# Fitting a nanobody to a putative Se/S carrier protein-like domain

How does a binder cover a greasy patch that is ringed by charges? Burying nonpolar side chains is favorable, but stripping water from nearby lysines, glutamates and backbone groups has a cost unless they find new partners. That is the problem at this largely helical site on a putative Se/S carrier protein-like domain-containing protein from a Bacillota bacterium.

Target sequence: MEHYCYFTFSNTYQAIKAEKLLTGEKWRYKMVPVPRRISSSCGTALRCALPDGEEIKVFLQAGGVLVEGSYKDKE

Starting nanobody: EVQLAESGGGLVEPGGSLRLSCAASGRTISNYAMGWGRQAPGKQRELVATINIDGNPAYVDSVKGRFTISRDNAKNTVYLQMNSLKPEDTAVYYCNAYEIIGGSLRSSSWGQGTQVTVSS

The two are predicted to dock like this:
């Protein structure tokens, strides 16, 4: 059973920047449409495994990405 | 390349405090994002805190509110103030420097680490 963490971004530029920063890093991720249960707005979210979420968030912020929201699946 | 030397580790009781220092040499850190990672026995190294070139910090939830990262570019040094220490904080702590090249963060080096032991 996999649980995910989702990061949302204020605009497409921030999402693209996040994807570029993660290229070649050890963490597995996928760019997905923002899940409806998180937000009714359109947009792209970064989905990663739940245990990786905190490190990824800290890494993205070090690279200057503005993470608008972070959401974790409930167990 | 930037060279990093961590110091300030030690043995402390739960609830205690330590301040780690990361002295950089070879290059000024003013153009680098800086970070602290830790590696507990039998585990992979994990990032715990970063501070970008503009001085904006970020923390993992397990240390937020307890740890404070700061930088002093004039002294070419990064600090990690650790308060309310818990046994699960026991690890070797490493300082990292990151440079943005082509849209990616490039780790330039890490130091030898400094041991933090929180014993109950």
């Amino acid at each position: 059973m996999e649980h995910y963490c989702y990061f949302t971004f204020s605009n497409t530029y921030q999402a693209i920047k996040a994807e570029k920063l993660l290229t070649g890093e050890k963490w597995r991720y996928k760019m997905v449409p923002v899940p409806r249960r998180i937000s009714s707005s359109c947009g792209t979210a970064l989905r990663c495994a739940l245990p990786d979420g905190e490190e990824i968030k800290v890494f993205l912020q070090a690279g200057g990405v503005l993470v608008e929201g972070s959401y974790k699946d409930k167990e | 390349e930037v060279q990093l030397a961590e110091s300030g580790g030690g043995l402390v009781e739960p609830g205690g405090s330590l301040r780690l220092s990361c002295a950089a040499s070879g290059r000024t850190i003013s153009n680098y994002a800086m970070g602290w990672g830790r590696q507990a026995p039998g585990k992979q190294r994990e990032l715990v805190a970063t501070i970008n070139i503009d001085g904006n910090p970020a923390y993992v939830d397990s240390v937020k509110g307890r740890f404070t990262i700061s930088r002093d570019n004039a002294k070419n040094t990064v600090y990690l103030q650790m308060n309310s220490l818990k046994p699960e904080d026991t690890a070797v702590y490493y300082c990292n420097a990151y440079e943005i090249i082509g849209g990616s963060l490039r780790s330039s080096s890490w130091g030898q680490g400094t041991q933090v032991t929180v014993s109950s």

All structures and outcomes here are computed predictions, with no experimental check. Residues are numbered sequentially along each chain, without an antibody numbering scheme, and edits always refer to the binder.

In the starting model, the binder's CDR1, CDR2 and framework lie along the target helix containing E54, V58, F59 and A62, while CDR3 reaches toward target L21. Each variant is built on and compared with the template, the best design so far.

## The CDR3 loop

Q: What does L105I do in CDR3?

A: It is predicted to strengthen binding and becomes the template. Leucine touches target L21, F59, A62 and G63; isoleucine keeps only L21 and F59, while binder V60 gains contact with target V58. The differently branched side chain may let the binder settle differently, though the contacts do not clearly explain the gain.

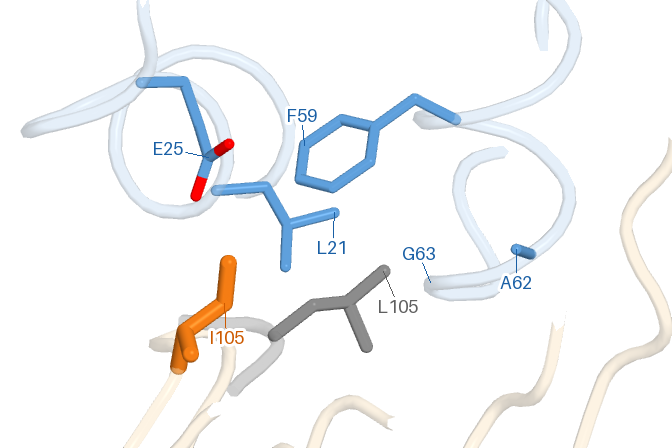
L105I with target L21, F59, A62 and G63, showing the old side chain in gray, the new one in orange and target residues in blue. Throughout, dashed lines are the polar contacts of just the one model drawn; only those that persist from model to model count as bonds in the text.

Q: What about S107L, further along CDR3?

A: Predicted binding weakens sharply, and the template stays. The serine has no lasting contact with the target, yet with leucine the binder cannot be placed reliably. The contacts offer no explanation.

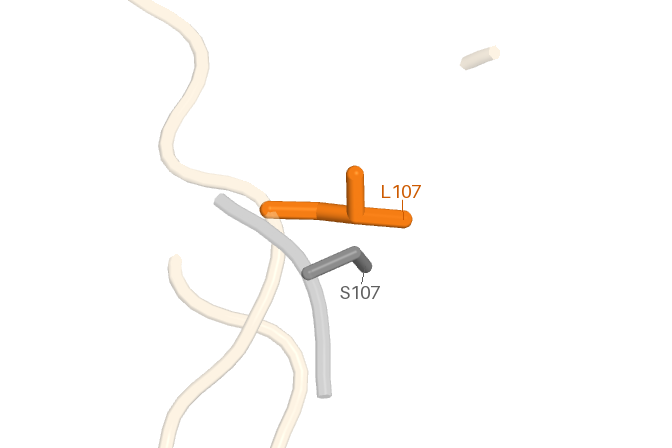
S107L, with no target residue near enough to draw.

Q: How does an aromatic ring fare in CDR3, with I100Y?

A: The edit is predicted to weaken binding and is dropped. Isoleucine rests against target L21, whereas tyrosine finds no steady partner. Binder L47 gains packing against target E55, but that apparently does not replace a compact hydrophobic contact at the edge of the patch.

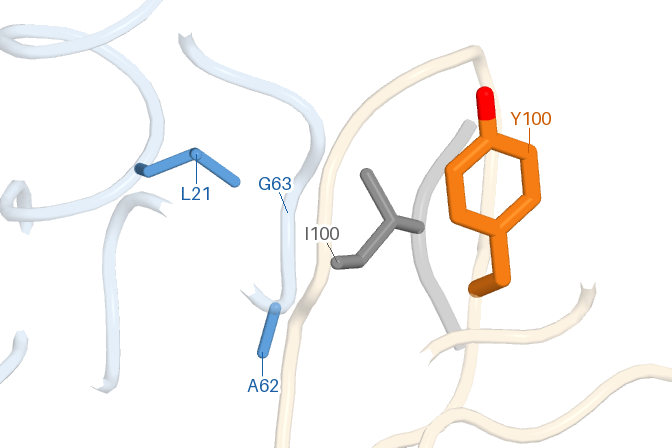
I100Y beside target L21, A62 and G63.

Q: What happens when Y98M replaces a ring in CDR3?

A: Binding is predicted to strengthen, so M98 joins the template. Both side chains lean on target F59, and binder L47 now also packs against target E55. Flexible methionine may fit around the phenylalanine more easily than a rigid ring carrying a hydroxyl.

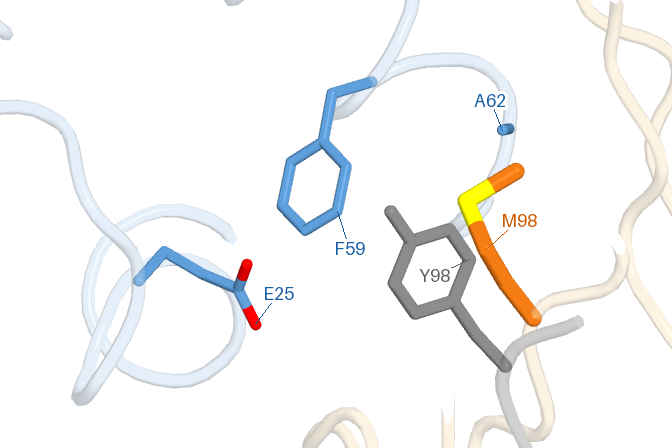
Y98M with target E25, F59 and A62.

Q: Does removing a hydroxyl with S104A matter?

A: Predicted binding is essentially unchanged, and the template keeps serine. Either residue only grazes target K20 and L21, so the hydroxyl seems to contribute little at this CDR3 position.

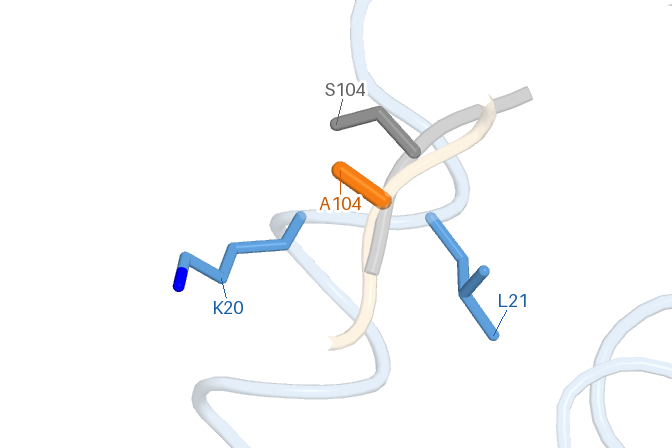
S104A near target K20 and L21.

## CDR1 and CDR3

Q: What comes of combining A33P in CDR1 with I100Q and S104G in CDR3?

A: Together they are predicted to weaken binding, and none is kept. Proline still meets target A62, but glutamine loses the contact that I100 makes with target G63 in this template, and glycine only brushes target L21. Binder G102 loses its backbone hydrogen bond to target K20, and binder L47 its packing on target E55. The loss at position 100 echoes I100Y, although no single edit can be blamed.

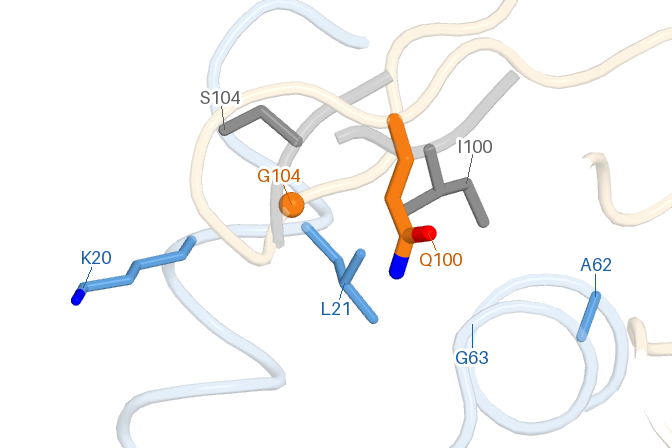
I100Q and S104G with target K20, L21, A62 and G63.

Q: What does S107L do now that the template carries M98?

A: This time predicted binding holds level, and the edit is left out. Neither serine nor leucine keeps in touch with the target. The earlier collapse may reflect that template or an uncertain prediction, so it is no general rule against leucine here.

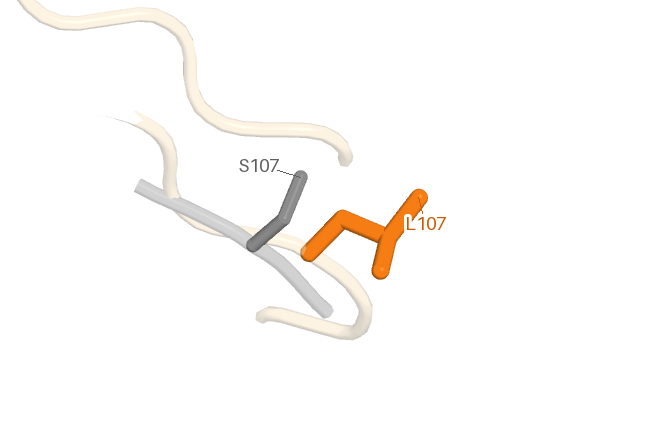
S107L, with no target residue within drawing range.

Q: What is the effect of exchanging positive side chains with R106K?

A: No real change in binding is predicted, so arginine stays. Neither residue at this CDR3 position engages the target steadily, and the charge is preserved.

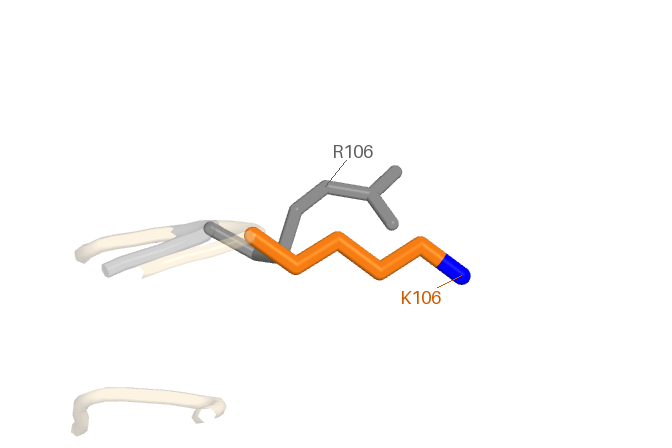
R106K, with no target residue close enough to show.

Q: How does A33T behave in CDR1?

A: It is predicted to weaken binding greatly and is discarded. Alanine sits against target A62, which threonine hardly reaches despite being larger. Binder T50 loses its hydrogen bond to the backbone of target V58, binder L47 leaves that valine, and binder N52 leaves target A62. A branched side chain probably disturbs a close fit on which its neighbors depend.

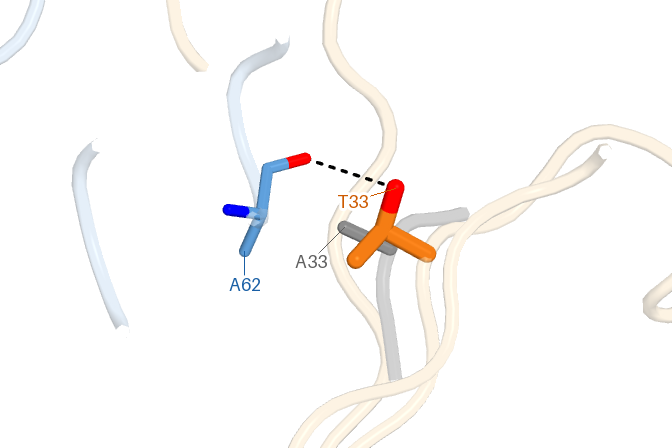
A33T beside target A62.

Q: What does a large ring do in CDR3, with S104F?

A: The predicted strength of binding stays about the same, and so does the template. Where serine skims target K20 and L21, phenylalanine packs against K20, but binder G102 loses its backbone hydrogen bond to that lysine. The gain and loss may cancel.

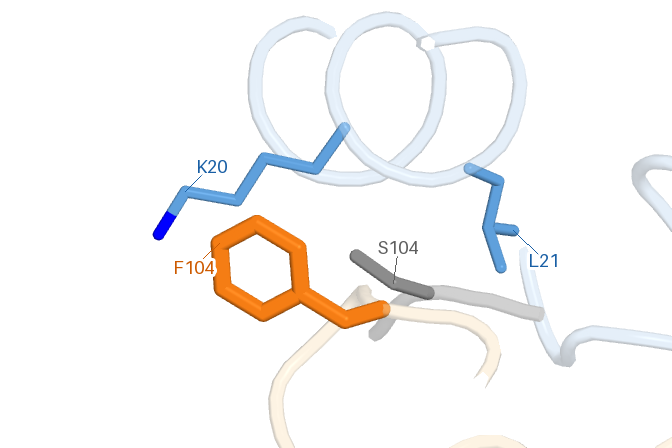
S104F with target K20 and L21.

## CDR2 and CDR3

Q: What follows from T50I in CDR2?

A: A steep drop in binding is predicted, and threonine is retained. It packs against target V58 and A62 and hydrogen-bonds to the V58 backbone; with isoleucine, no dependable binding pose emerges. Isoleucine is larger and has no hydroxyl, so it may both crowd the helix and deprive a backbone group of its partner.

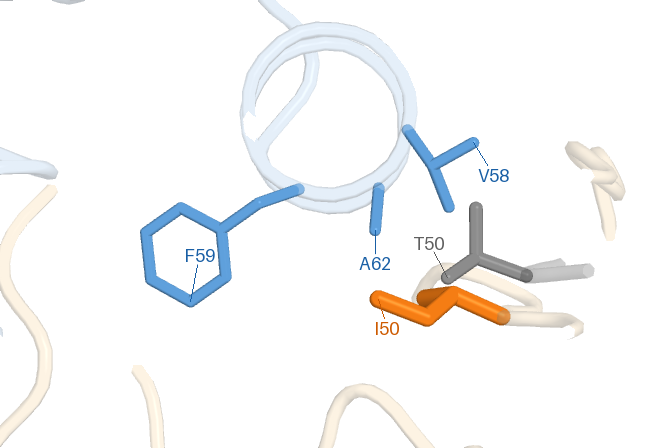
T50I with target V58, F59 and A62.

Q: What happens when G103Q adds a side chain to CDR3?

A: Predicted binding hardly moves, and the edit is not adopted. Glycine lightly touches target K20 and L21, while glutamine hydrogen-bonds to target Y13 and packs against Y13, K17 and K20. Binder G102 loses its backbone bond to target K20, which may offset these additions, as may the cost of ordering a flexible side chain.

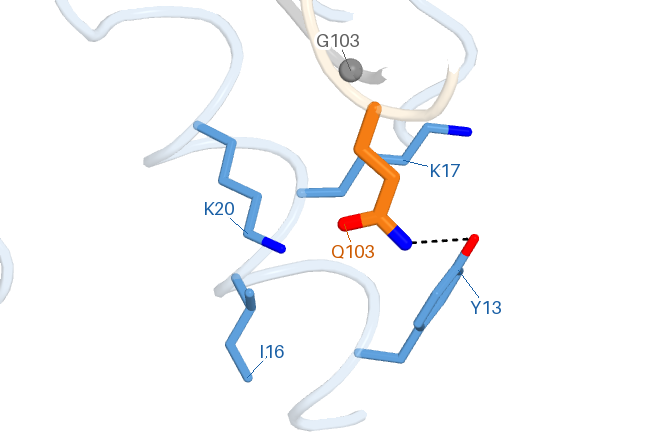
G103Q with target Y13, I16, K17 and K20.

Q: How does N52V fare in CDR2?

A: The variant is predicted to bind far more weakly, so asparagine remains. Valine still touches target A62, but binder L47 loses target V58 and binder I105 loses target L21. These distant losses suggest that the branched, nonpolar replacement shifts how the whole binder sits.

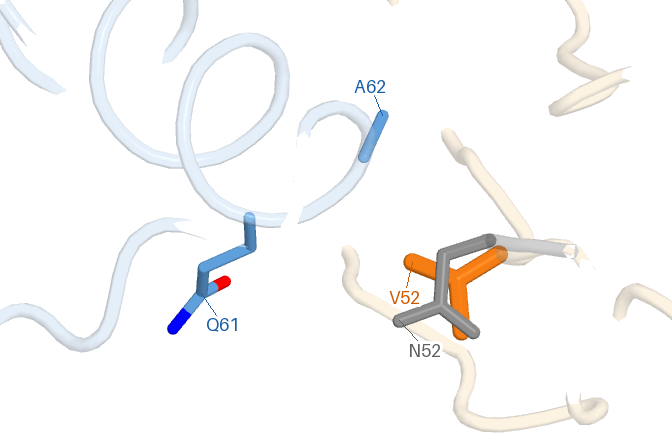
N52V beside target Q61 and A62.

Q: What do Y59H in CDR2 and S104A and I105L in CDR3 do together?

A: The combination is predicted to strengthen binding, and all three edits enter the template. The restored leucine keeps target L21 and F59, adds A62, and forms a backbone-to-backbone hydrogen bond with L21. Histidine grazes target E54 as well as the V58 that tyrosine brushed, and alanine adds a faint contact with target T23. Packing against target E55 passes from binder L47 to binder E46.

The backbone bond is a plausible contributor, but no edit is isolated here. S104A alone was neutral and isoleucine earlier outdid leucine, so the preference at 105 may depend on its surroundings.

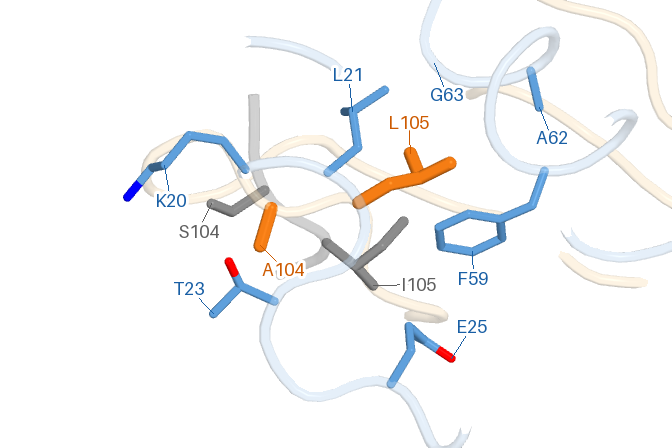
I105L and S104A with target K20, L21, T23, F59 and A62.

Q: What does R106K do on this template?

A: It again leaves predicted binding much as it was and is not carried forward. Arginine and lysine both just skim target T23 and G24, a loop that apparently makes little distinction between them.

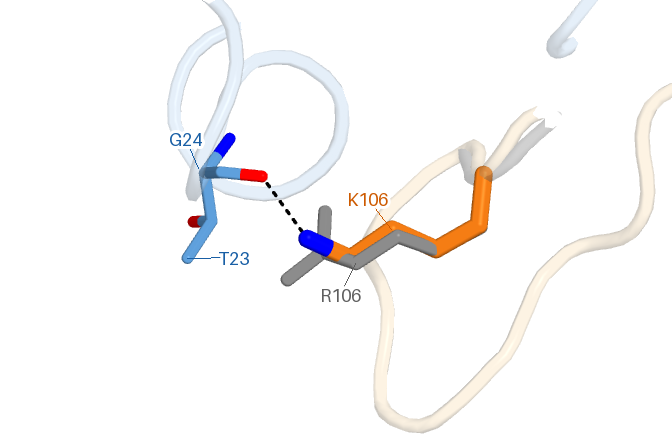
R106K near target T23 and G24.

Q: What results from T50E in CDR2 with L105Y and R106L in CDR3?

A: Binding is predicted to weaken severely, and the template stands. No reliable pose remains to compare with T50's hydrogen bond, L105's hold on target L21, F59 and A62, or R106's light touch on target T23 and G24. Glutamate could bury a charge against the helix and tyrosine could overfill the patch, but their effects cannot be separated.

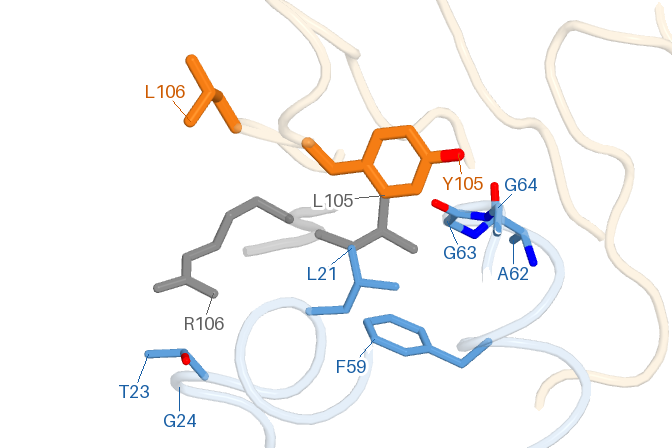
L105Y and R106L laid onto the template's pose, with target L21, T23, G24, F59 and A62.

## The helix face and its rim

Q: What about enlarging three side chains with A58V, M98W and L105Y?

A: Predicted binding falls a long way, and the edits are set aside. In the template, binder A58 in CDR2 meets target V58 and Q61, while binder M98 and L105 share target F59. The variant has no trustworthy pose. Two big rings may compete for room around that phenylalanine, though the valine could also contribute.

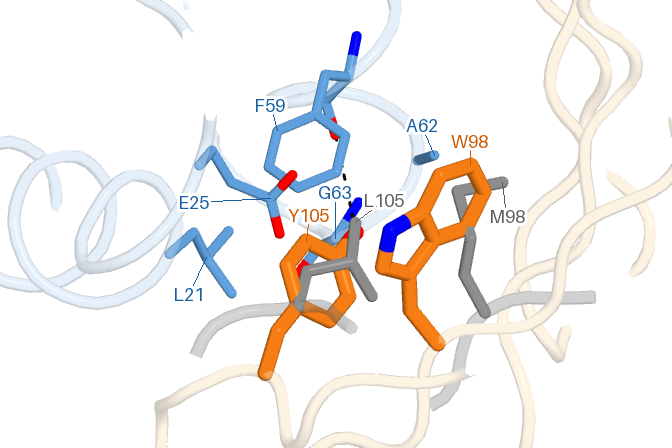
L105Y and M98W with target L21, E25, F59 and A62.

Q: What does G103L do in CDR3?

A: Binding is predicted to be about equal, so glycine stays. Leucine packs against target Y13, K17 and K20, binder R45 gains a backbone hydrogen bond to target K26, and binder K64 is no longer close to the like charge of target K57. However, binder positions 103 and 105 lose their backbone bonds to target L21, and L105 stops packing against it. As with glutamine, new contacts appear to be traded for old ones.

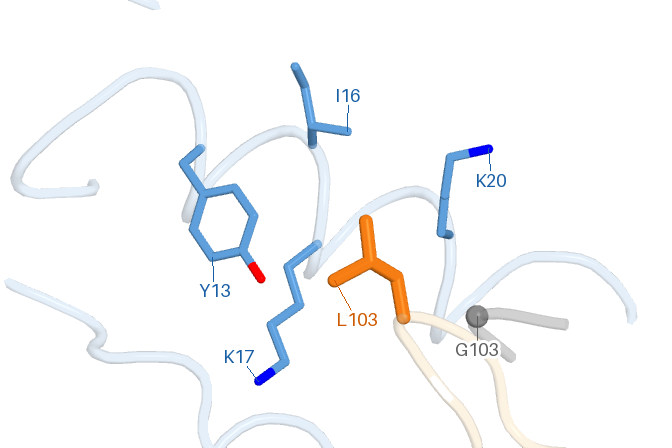
G103L with target Y13, I16, K17 and K20.

Q: How do A33T, A58I and M98F work together across the three loops?

A: They are predicted to weaken binding drastically, and none is taken up. The template's A33 meets target A62, its A58 meets target V58 and Q61, and its M98 meets target F59; the variant cannot be positioned with confidence. A33T alone was already very costly in prediction, so little can be concluded about the other two edits.

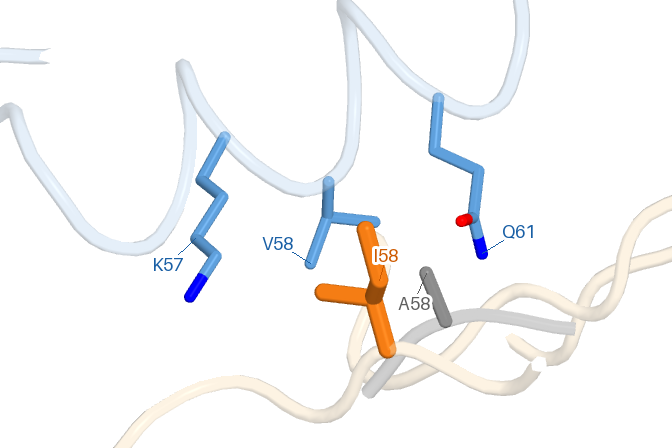
A58I with target K57, V58 and Q61.

## The whole complex

The best design carries Y59H, Y98M and S104A, with position 105 back at leucine. It is predicted to bind much more strongly than the starting nanobody, although its modelled interface is only moderately certain.

Final nanobody: EVQLAESGGGLVEPGGSLRLSCAASGRTISNYAMGWGRQAPGKQRELVATINIDGNPAHVDSVKGRFTISRDNAKNTVYLQMNSLKPEDTAVYYCNAMEIIGGALRSSSWGQGTQVTVSS

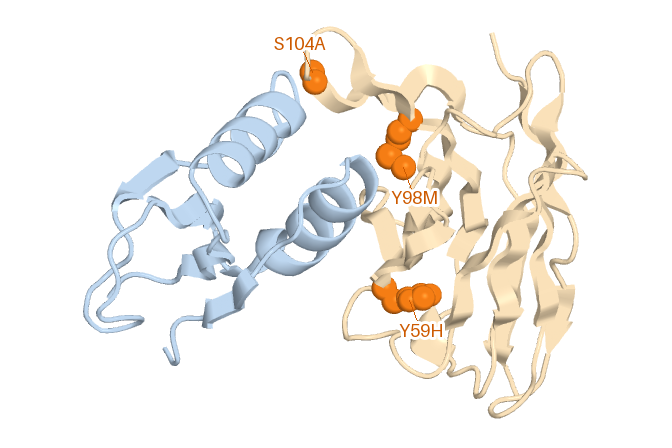
The final complex, with the target pale blue, the binder pale orange and side chains that differ from the start as orange spheres.

## What this target wants

The predictions favor a close fit along target V58 and A62: a small alanine at binder position 33, a threonine at 50 that can hydrogen-bond to the helix backbone, and asparagine at 52. Binder A58 and framework residues E46, L47, V60 and D61 extend this surface, though none was tested alone.

Over target L21 and F59, they favor nonaromatic hydrophobic side chains: methionine at binder position 98, isoleucine at 100, and leucine or isoleucine at 105, depending on context. In the best design, binder G103 and L105 also hydrogen-bond to the L21 backbone. Binder positions 103 and 104 tolerate larger residues, and 106 accepts lysine, without predicted benefit.

The predictions argue against threonine at binder position 33, isoleucine at 50, valine at 52, tyrosine at 100, and enlarging several central side chains at once. They give no reward for extra contacts at the rim when these displace existing backbone hydrogen bonds.